Side-chain replacements in a minibinder against a Streptomyces excisionase family DNA binding protein

Target sequence: MPHSLHEIRSWAATCDVAKAAEALGISKSHLYELIKREQVPFRVVAFGNRYRVITASLIRYLEAT

Starting binder sequence: PSEEESEEELKRLVEKLFEEGEELLAEELEELLEEEGESKEEAVKKLKKYAKQFERSVSKTLGPEGYEEEIAKFRRKVRRLAKAVMA

Modelled complex:
Amino acid sequence: MPHSLHEIRSWAATCDVAKAAEALGISKSHLYELIKREQVPFRVVAFGNRYRVITASLIRYLEAT
Amino acid sequence: PSEEESEEELKRLVEKLFEEGEELLAEELEELLEEEGESKEEAVKKLKKYAKQFERSVSKTLGPEGYEEEIAKFRRKVRRLAKAVMA
Repeated sequence: MPHSLHEIRSWAATCDVAKAAEALGISKSHLYELIKREQVPFRVVAFGNRYRVITASLIRYLEAT
Repeated sequence: PSEEESEEELKRLVEKLFEEGEELLAEELEELLEEEGESKEEAVKKLKKYAKQFERSVSKTLGPEGYEEEIAKFRRKVRRLAKAVMA
């Protein structure tokens, strides 16, 4: 895991897909695909052609796994 | 945590999401205006489309109730950005 949970808690309210993918240990393109298919277990908001991952939701998922 | 604490946490999250959304929209507008072949009208049209998508995404994710002031403020920012571009 490239980032600790302590470190992730210091991020902004949202983070981009690249940072979320790093925290999850998967590729950016794999995470984009999961988000498009609505197959992620955390909350995401859409912005143009971009997604922003809700950091608190990502943390809750990581703490549970 | 108590019901009141959970409600406050959610309200703070929504406020931060819309604040970040305003900043992201302004950044995206700058990128659209720098893009060759992109007219001001096309940039504003995309900005409004992205703002509407963001509102829907937040409402879908966190529910629509209780955030009317944040939504109104966000919509005012979008209108100001569009007006500034077209001036």

Every structure and binding outcome described here was computed rather than measured.

1. The starting design served as the first template. Glu28→Ala removed a carboxylate in the binder's first helix that formed a salt bridge with target Arg50. Predicted affinity stayed about level, and the template was retained. The alanine lay against target Phe47, suggesting that the bridge was either dispensable or offset by nonpolar contact.

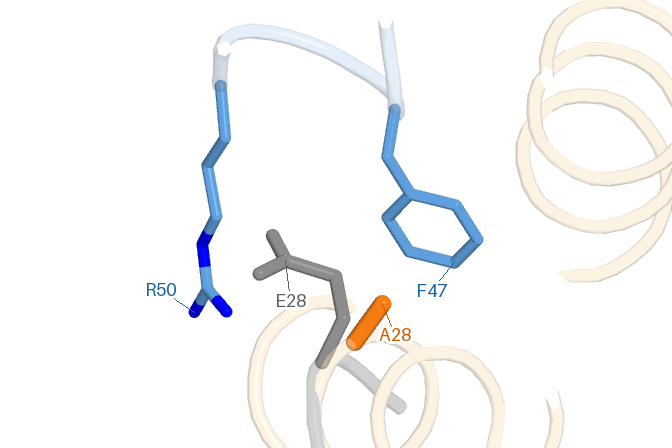
Glu28→Ala near target Phe47 and Arg50, with the old side chain gray, the new one orange and target residues blue. Each close-up shows one of several predicted models, with close polar atoms joined by dashes; the discussion ignores those that don't recur across predictions.

2. Glu20→Asp + Leu24→Phe + Leu25→Arg altered the first helix. Glu20 had hydrogen-bonded to target Thr14 and the backbone of Ala13 and Thr14; both leucines had touched target Phe47, and Leu24 also Arg52. The combination was likely a setback and was dropped. No reliable bound arrangement emerged, so shortened reach, added bulk and a charge beside an aromatic ring all remained possible causes.

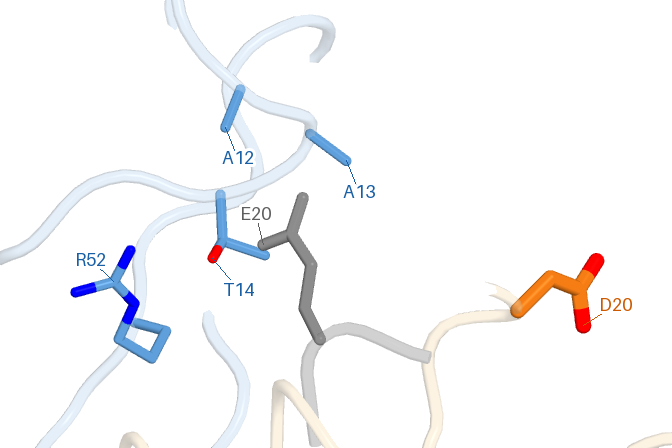
Glu20→Asp, superimposed on the template's pose, with target Ala12, Ala13, Thr14 and Arg52.

3. Thr61→Pro replaced a second-helix residue that touched target Arg43 and hydrogen-bonded to the backbone of target Val44. With proline in the binder, predicted affinity fell, and the template stood. The variant could not be placed with confidence. Proline lacks an amide hydrogen and may have distorted the helix where it met the target's strand.

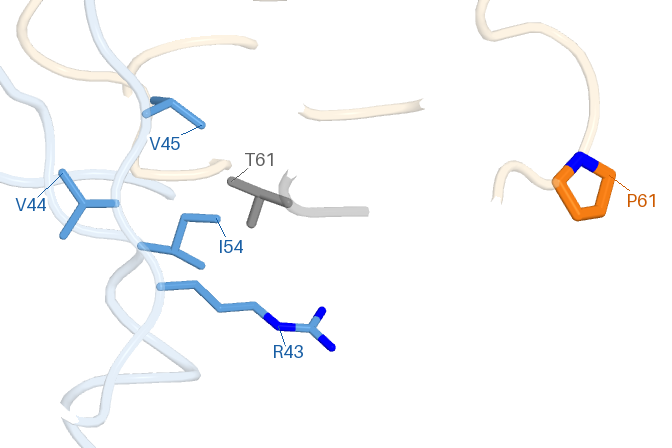
Thr61→Pro, overlaid on the template's pose, with target Arg43, Val44, Val45 and Ile54.

4. Thr61→Ala shortened the same side chain beside target Arg43 and Val44. The model indicated improved binding, and this variant became the template. Alanine still touched Arg43, although the Val44 hydrogen bond disappeared, as did the contact of binder Leu62 with Arg43. These losses did not explain the gain, which may have reflected alanine's strong preference for helices.

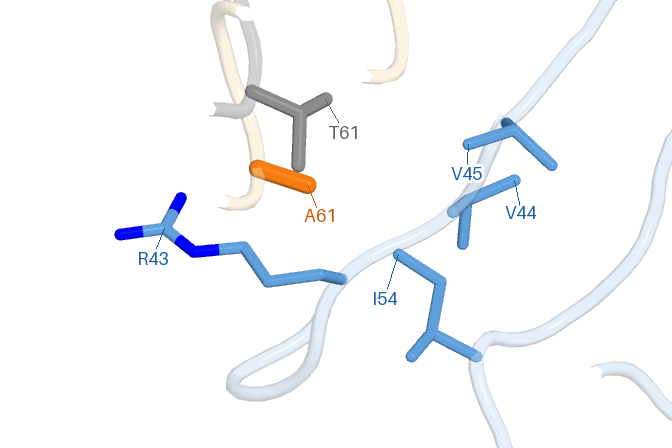
Thr61→Ala beside target Arg43, Val44, Val45 and Ile54.

5. Glu20→Asp + Glu28→Leu + Tyr50→Phe changed residues that had met, respectively, the target's Ala12–Thr14 loop, its Phe47 and Arg50, and its Phe47 and Gly48. Introducing them gave much looser predicted binding, and none was kept. No dependable pose was obtained. Each replacement shortened or removed a polar group's reach, but their effects could not be separated.

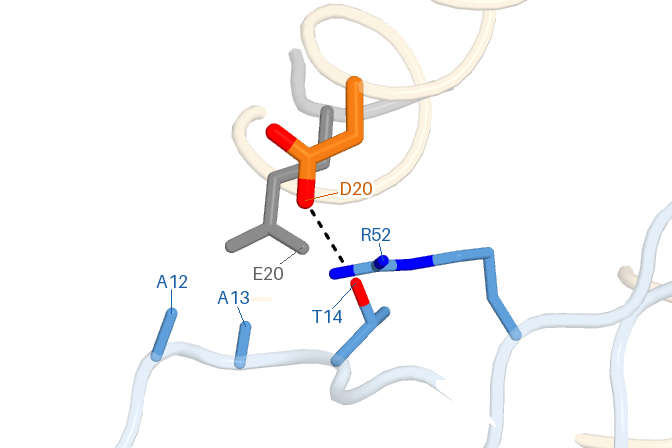
Glu20→Asp with target Ala12, Ala13, Thr14 and Arg52.

6. In Pro1→Ser + Leu17→Val + Leu25→Ile, the proline had made no lasting target contact, while first-helix Leu17 and Leu25 had rested on target Ile54 and Phe47, respectively. The variant showed a large computed gain in affinity and became the template. Ser1 stayed free, Val17 met target Thr14, and Ile25 retained Phe47. In the second helix, Gln53 shifted from target Phe47 to Ala46, Val58 reached target Val45, and Ala61 stopped packing against target Arg43. The β-branched side chains may have seated the helices better, although no single replacement could be credited.

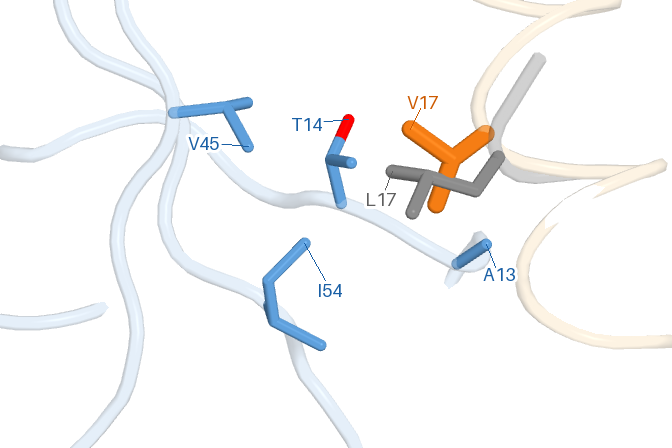
Leu17→Val among target Ala13, Thr14, Val45 and Ile54.

7. Ser2→Leu + Glu28→Asp + Ser57→Thr involved both interface helices. Ser2 had no stable partner, Glu28 had engaged target Phe47 and Arg50, and Ser57 had touched target Val45 and Ala46, hydrogen-bonding to the latter's backbone. Predicted affinity stayed roughly level with the template, which was kept. Leu2 remained free, Asp28 preserved the packing and salt bridge, and Thr57 kept Val45 and the hydrogen bond. This conserved chemistry perhaps cushioned the loss of binder Lys60's bridge to target Glu38 and binder Leu62's contact with target Ile54.

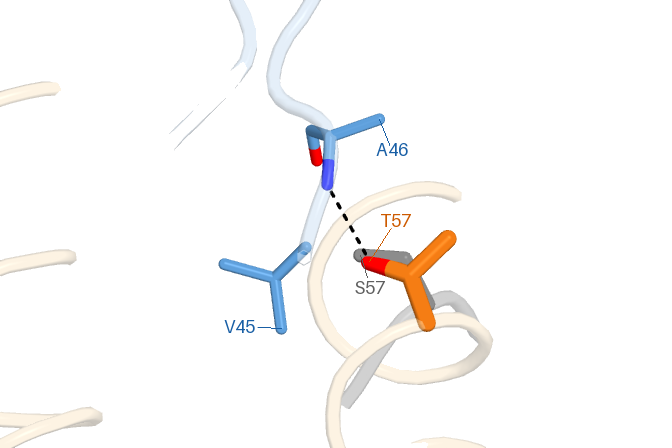
Ser57→Thr against target Val45 and Ala46.

8. Glu31→Gln neutralized a first-helix salt-bridge partner of target Arg50. It was likely a wash and was not adopted. Glutamine made no persistent target contact, suggesting that this bridge contributed little, perhaps because binder Glu28 could pair with the same arginine.

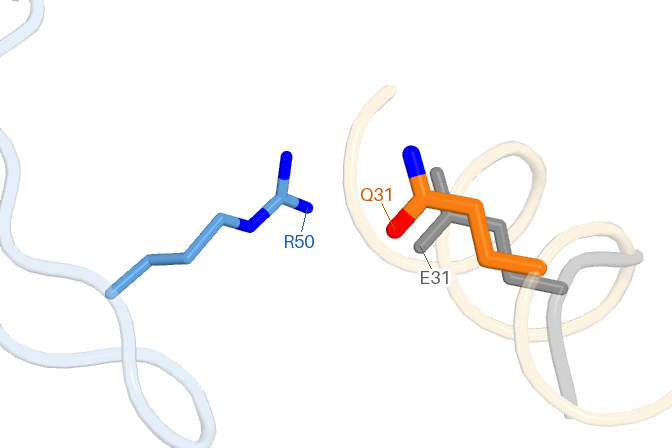
Glu31→Gln near target Arg50.

9. Ala61→Trp placed an indole on a residue that had made a backbone hydrogen bond with target Arg43. With tryptophan present, modelled affinity fell, so alanine stayed. The ring lay against target Arg43 and Ile54, and binder Val17 also reached Ile54. However, the hydrogen bond vanished, and binder Leu13, Ser57 and Val58 lost their packing on target Ile54, Ala46 and Val45, respectively. The bulky ring probably made its contacts at its neighbours' expense.

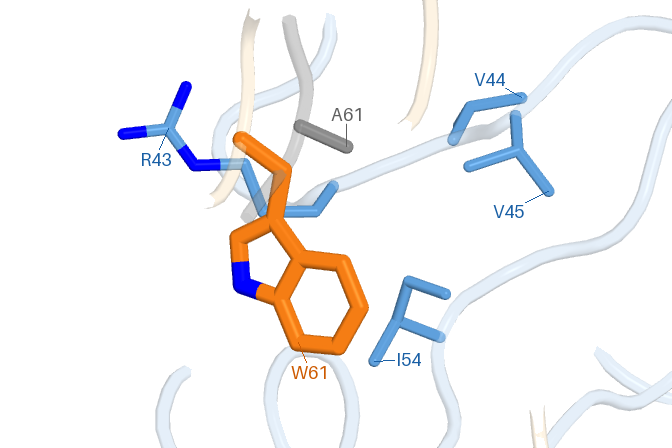
Ala61→Trp with target Arg43, Val44, Val45 and Ile54.

10. Leu24→Ile moved the branch point of a side chain lying against target Phe47 and Arg52. The model returned essentially unaltered binding, leaving the template unchanged. Isoleucine kept both partners, so either aliphatic shape apparently suited this surface.

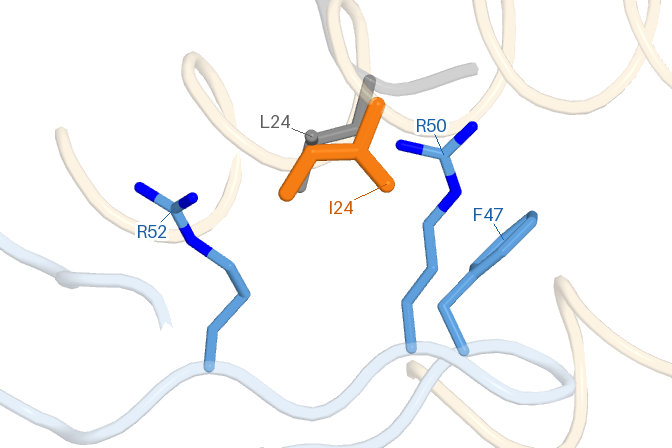
Leu24→Ile beside target Phe47, Arg50 and Arg52.

11. Leu62→Ser put a small polar group where the second helix had touched target Ile54. Its introduction led to far looser predicted binding, and it was discarded. No trustworthy pose was found. Because leucine's target contacts varied among templates, its nonpolar bulk may also have supported the binder's own fold.

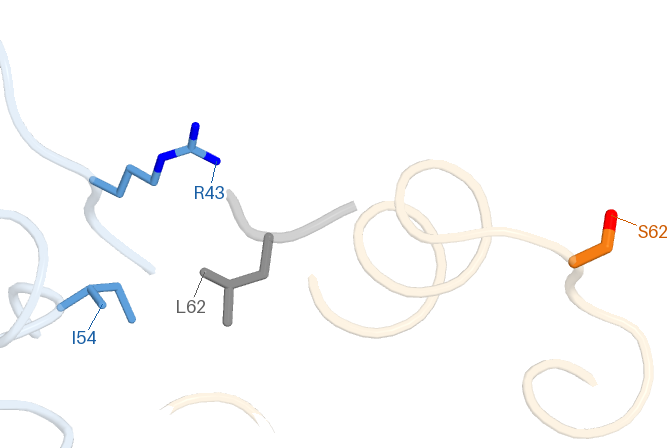
Leu62→Ser, superimposed on the template's pose, with target Arg43 and Ile54.

12. Val17→Tyr + Glu20→Met + Ser57→Tyr replaced two residues facing the target's Ala12–Thr14 loop and one facing its Val45 and Ala46. The variant registered a large computed loss in affinity and was set aside. Its placement was uncertain. Methionine could not reproduce glutamate's hydrogen bonds, and either tyrosine might have crowded the interface.

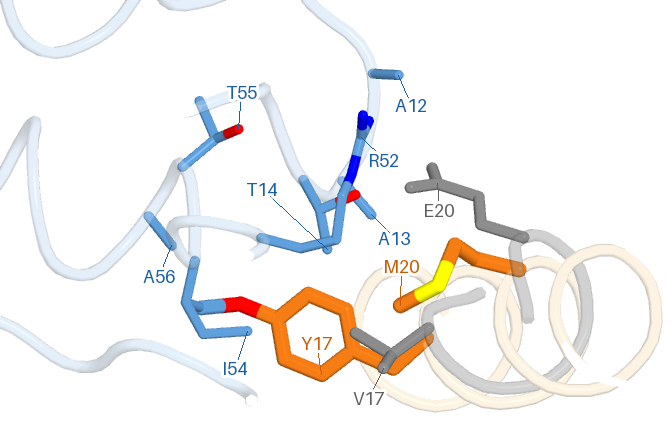
Val17→Tyr + Glu20→Met with target residues including Ala13, Thr14, Arg52 and Ile54.

13. Ala61→Val modestly enlarged the residue that shared a backbone hydrogen bond with target Arg43. Expected affinity remained about level, and alanine was retained. Valine kept the bond and packed against target Arg43 and Val45, while binder Gln53, Phe54 and Lys60 lost contact with target Ala46, Val45 and Glu38, respectively. Gains and losses plausibly cancelled.

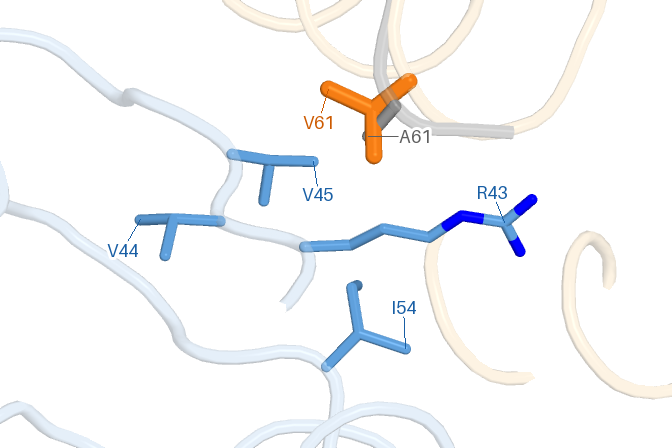
Ala61→Val near target Arg43, Val44, Val45 and Ile54.

14. Phe54→Leu removed a second-helix ring that had rested on target Val45 and Phe47. This was likely an improvement, and the variant became the template. Leucine held both contacts, binder Leu24 gained target Arg50, and binder Gln53 moved from target Ala46 to Phe47. Binder Glu28 left Phe47, and Glu31 lost its bridge to Arg50. The smaller side chain may have let the helices settle more comfortably around the target's ring.

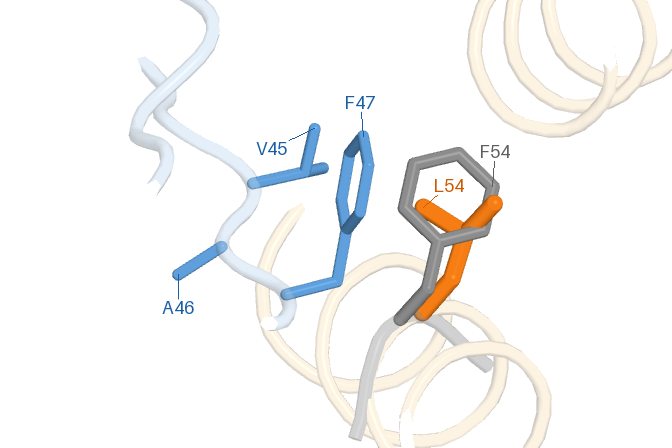
Phe54→Leu against target Val45, Ala46 and Phe47.

15. Gln53→Asp changed a residue that touched target Phe47 and hydrogen-bonded to the backbone of target Gly48. With aspartate in place, predicted affinity roughly held, and the template was kept. The Phe47 contact survived without the hydrogen bond, and binder Leu62 gained contact with target Ile54. The bond therefore seemed expendable.

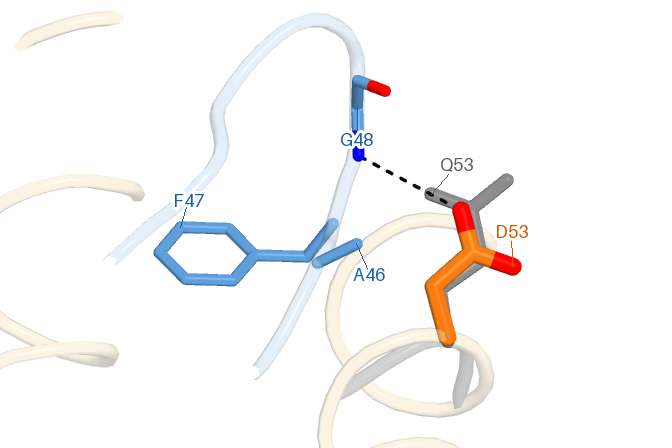
Gln53→Asp with target Ala46, Phe47 and Gly48.

16. Leu47→Phe + Ser57→Thr + Glu70→Ile altered the serine facing target Val45 and Ala46, along with second- and third-helix residues that lacked lasting target contacts. The model indicated severely impaired binding, and the variant was dropped. Thr57 kept serine's interactions and the other two still had no stable target partner, so the contacts offered no explanation. Since threonine had been tolerated in variant 7, an effect of the other replacements on the binder's fold was plausible.

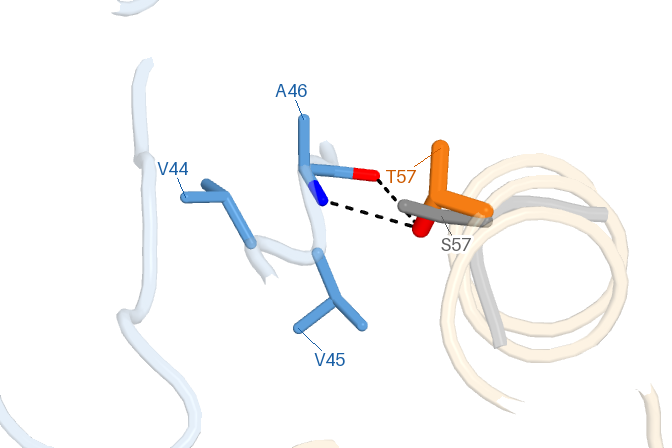
Ser57→Thr beside target Val44, Val45 and Ala46.

17. Glu20→Asp + Glu28→Asn + Leu54→Met changed the respective partners of the target's Ala12–Thr14 loop, its Arg50, and its Val45 and Phe47. Introducing them produced much looser predicted binding, and the template stood. Asp20 kept a hydrogen bond to Thr14 and bridged to target Arg52, but lost the loop's backbone. Asn28 traded its salt bridge for packing and a backbone hydrogen bond at Phe47, while Met54 touched only Val45. Binder Gln53 lost target Phe47 and Gly48, and binder Glu27 and Glu31 paired with Arg50. The new salt bridges apparently could not compensate for the lost backbone bonds and packing.

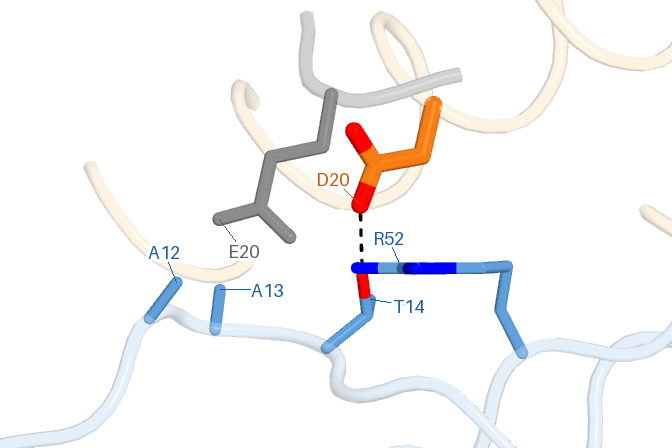
Glu20→Asp among target Ala12, Ala13, Thr14 and Arg52.

The best design was variant 14, which carried Pro1→Ser + Leu17→Val + Leu25→Ile + Phe54→Leu + Thr61→Ala. Its interface was modelled with confidence, and it was predicted to bind far better than the starting design.

Final binder sequence: SSEEESEEELKRLVEKVFEEGEELIAEELEELLEEEGESKEEAVKKLKKYAKQLERSVSKALGPEGYEEEIAKFRRKVRRLAKAVMA

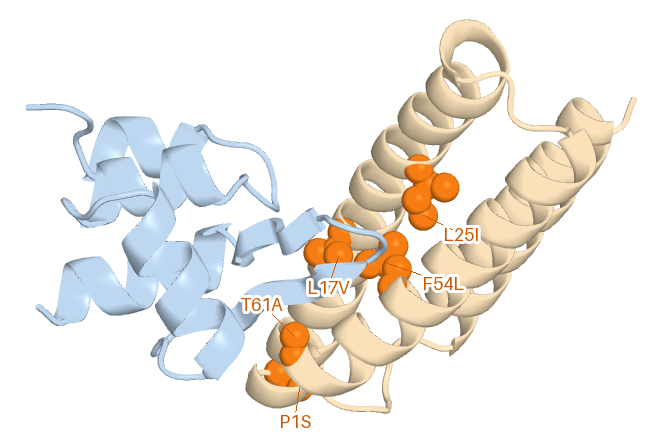
The final complex, with the target pale blue, the binder pale orange and side chains that differ from the start as orange spheres.

The predictions favored aliphatic side chains over the target's strands: binder Leu13 on Ile54, leucine or isoleucine at 24 and Ile25 around Phe47, and leucine rather than phenylalanine at 54 across Val45 and Phe47. Binder Val17, against target Thr14, was favored as part of a combined change. Position 61 was best served by alanine or valine, and position 62 by leucine over serine, despite its intermittent target contact.

Among polar residues, the predictions favored keeping binder Glu20, long enough to reach the backbone of target Ala13 and Thr14, and a small hydroxyl side chain at 57 for the backbone of target Ala46. Every variant lacking Glu20 fared worse, although none replaced it alone. Individual salt bridges to target Arg50 and the hydrogen bond to target Gly48 appeared to matter less. The predictions argued against proline or tryptophan at 61 and serine at 62, and suggested caution even at positions that did not touch the target.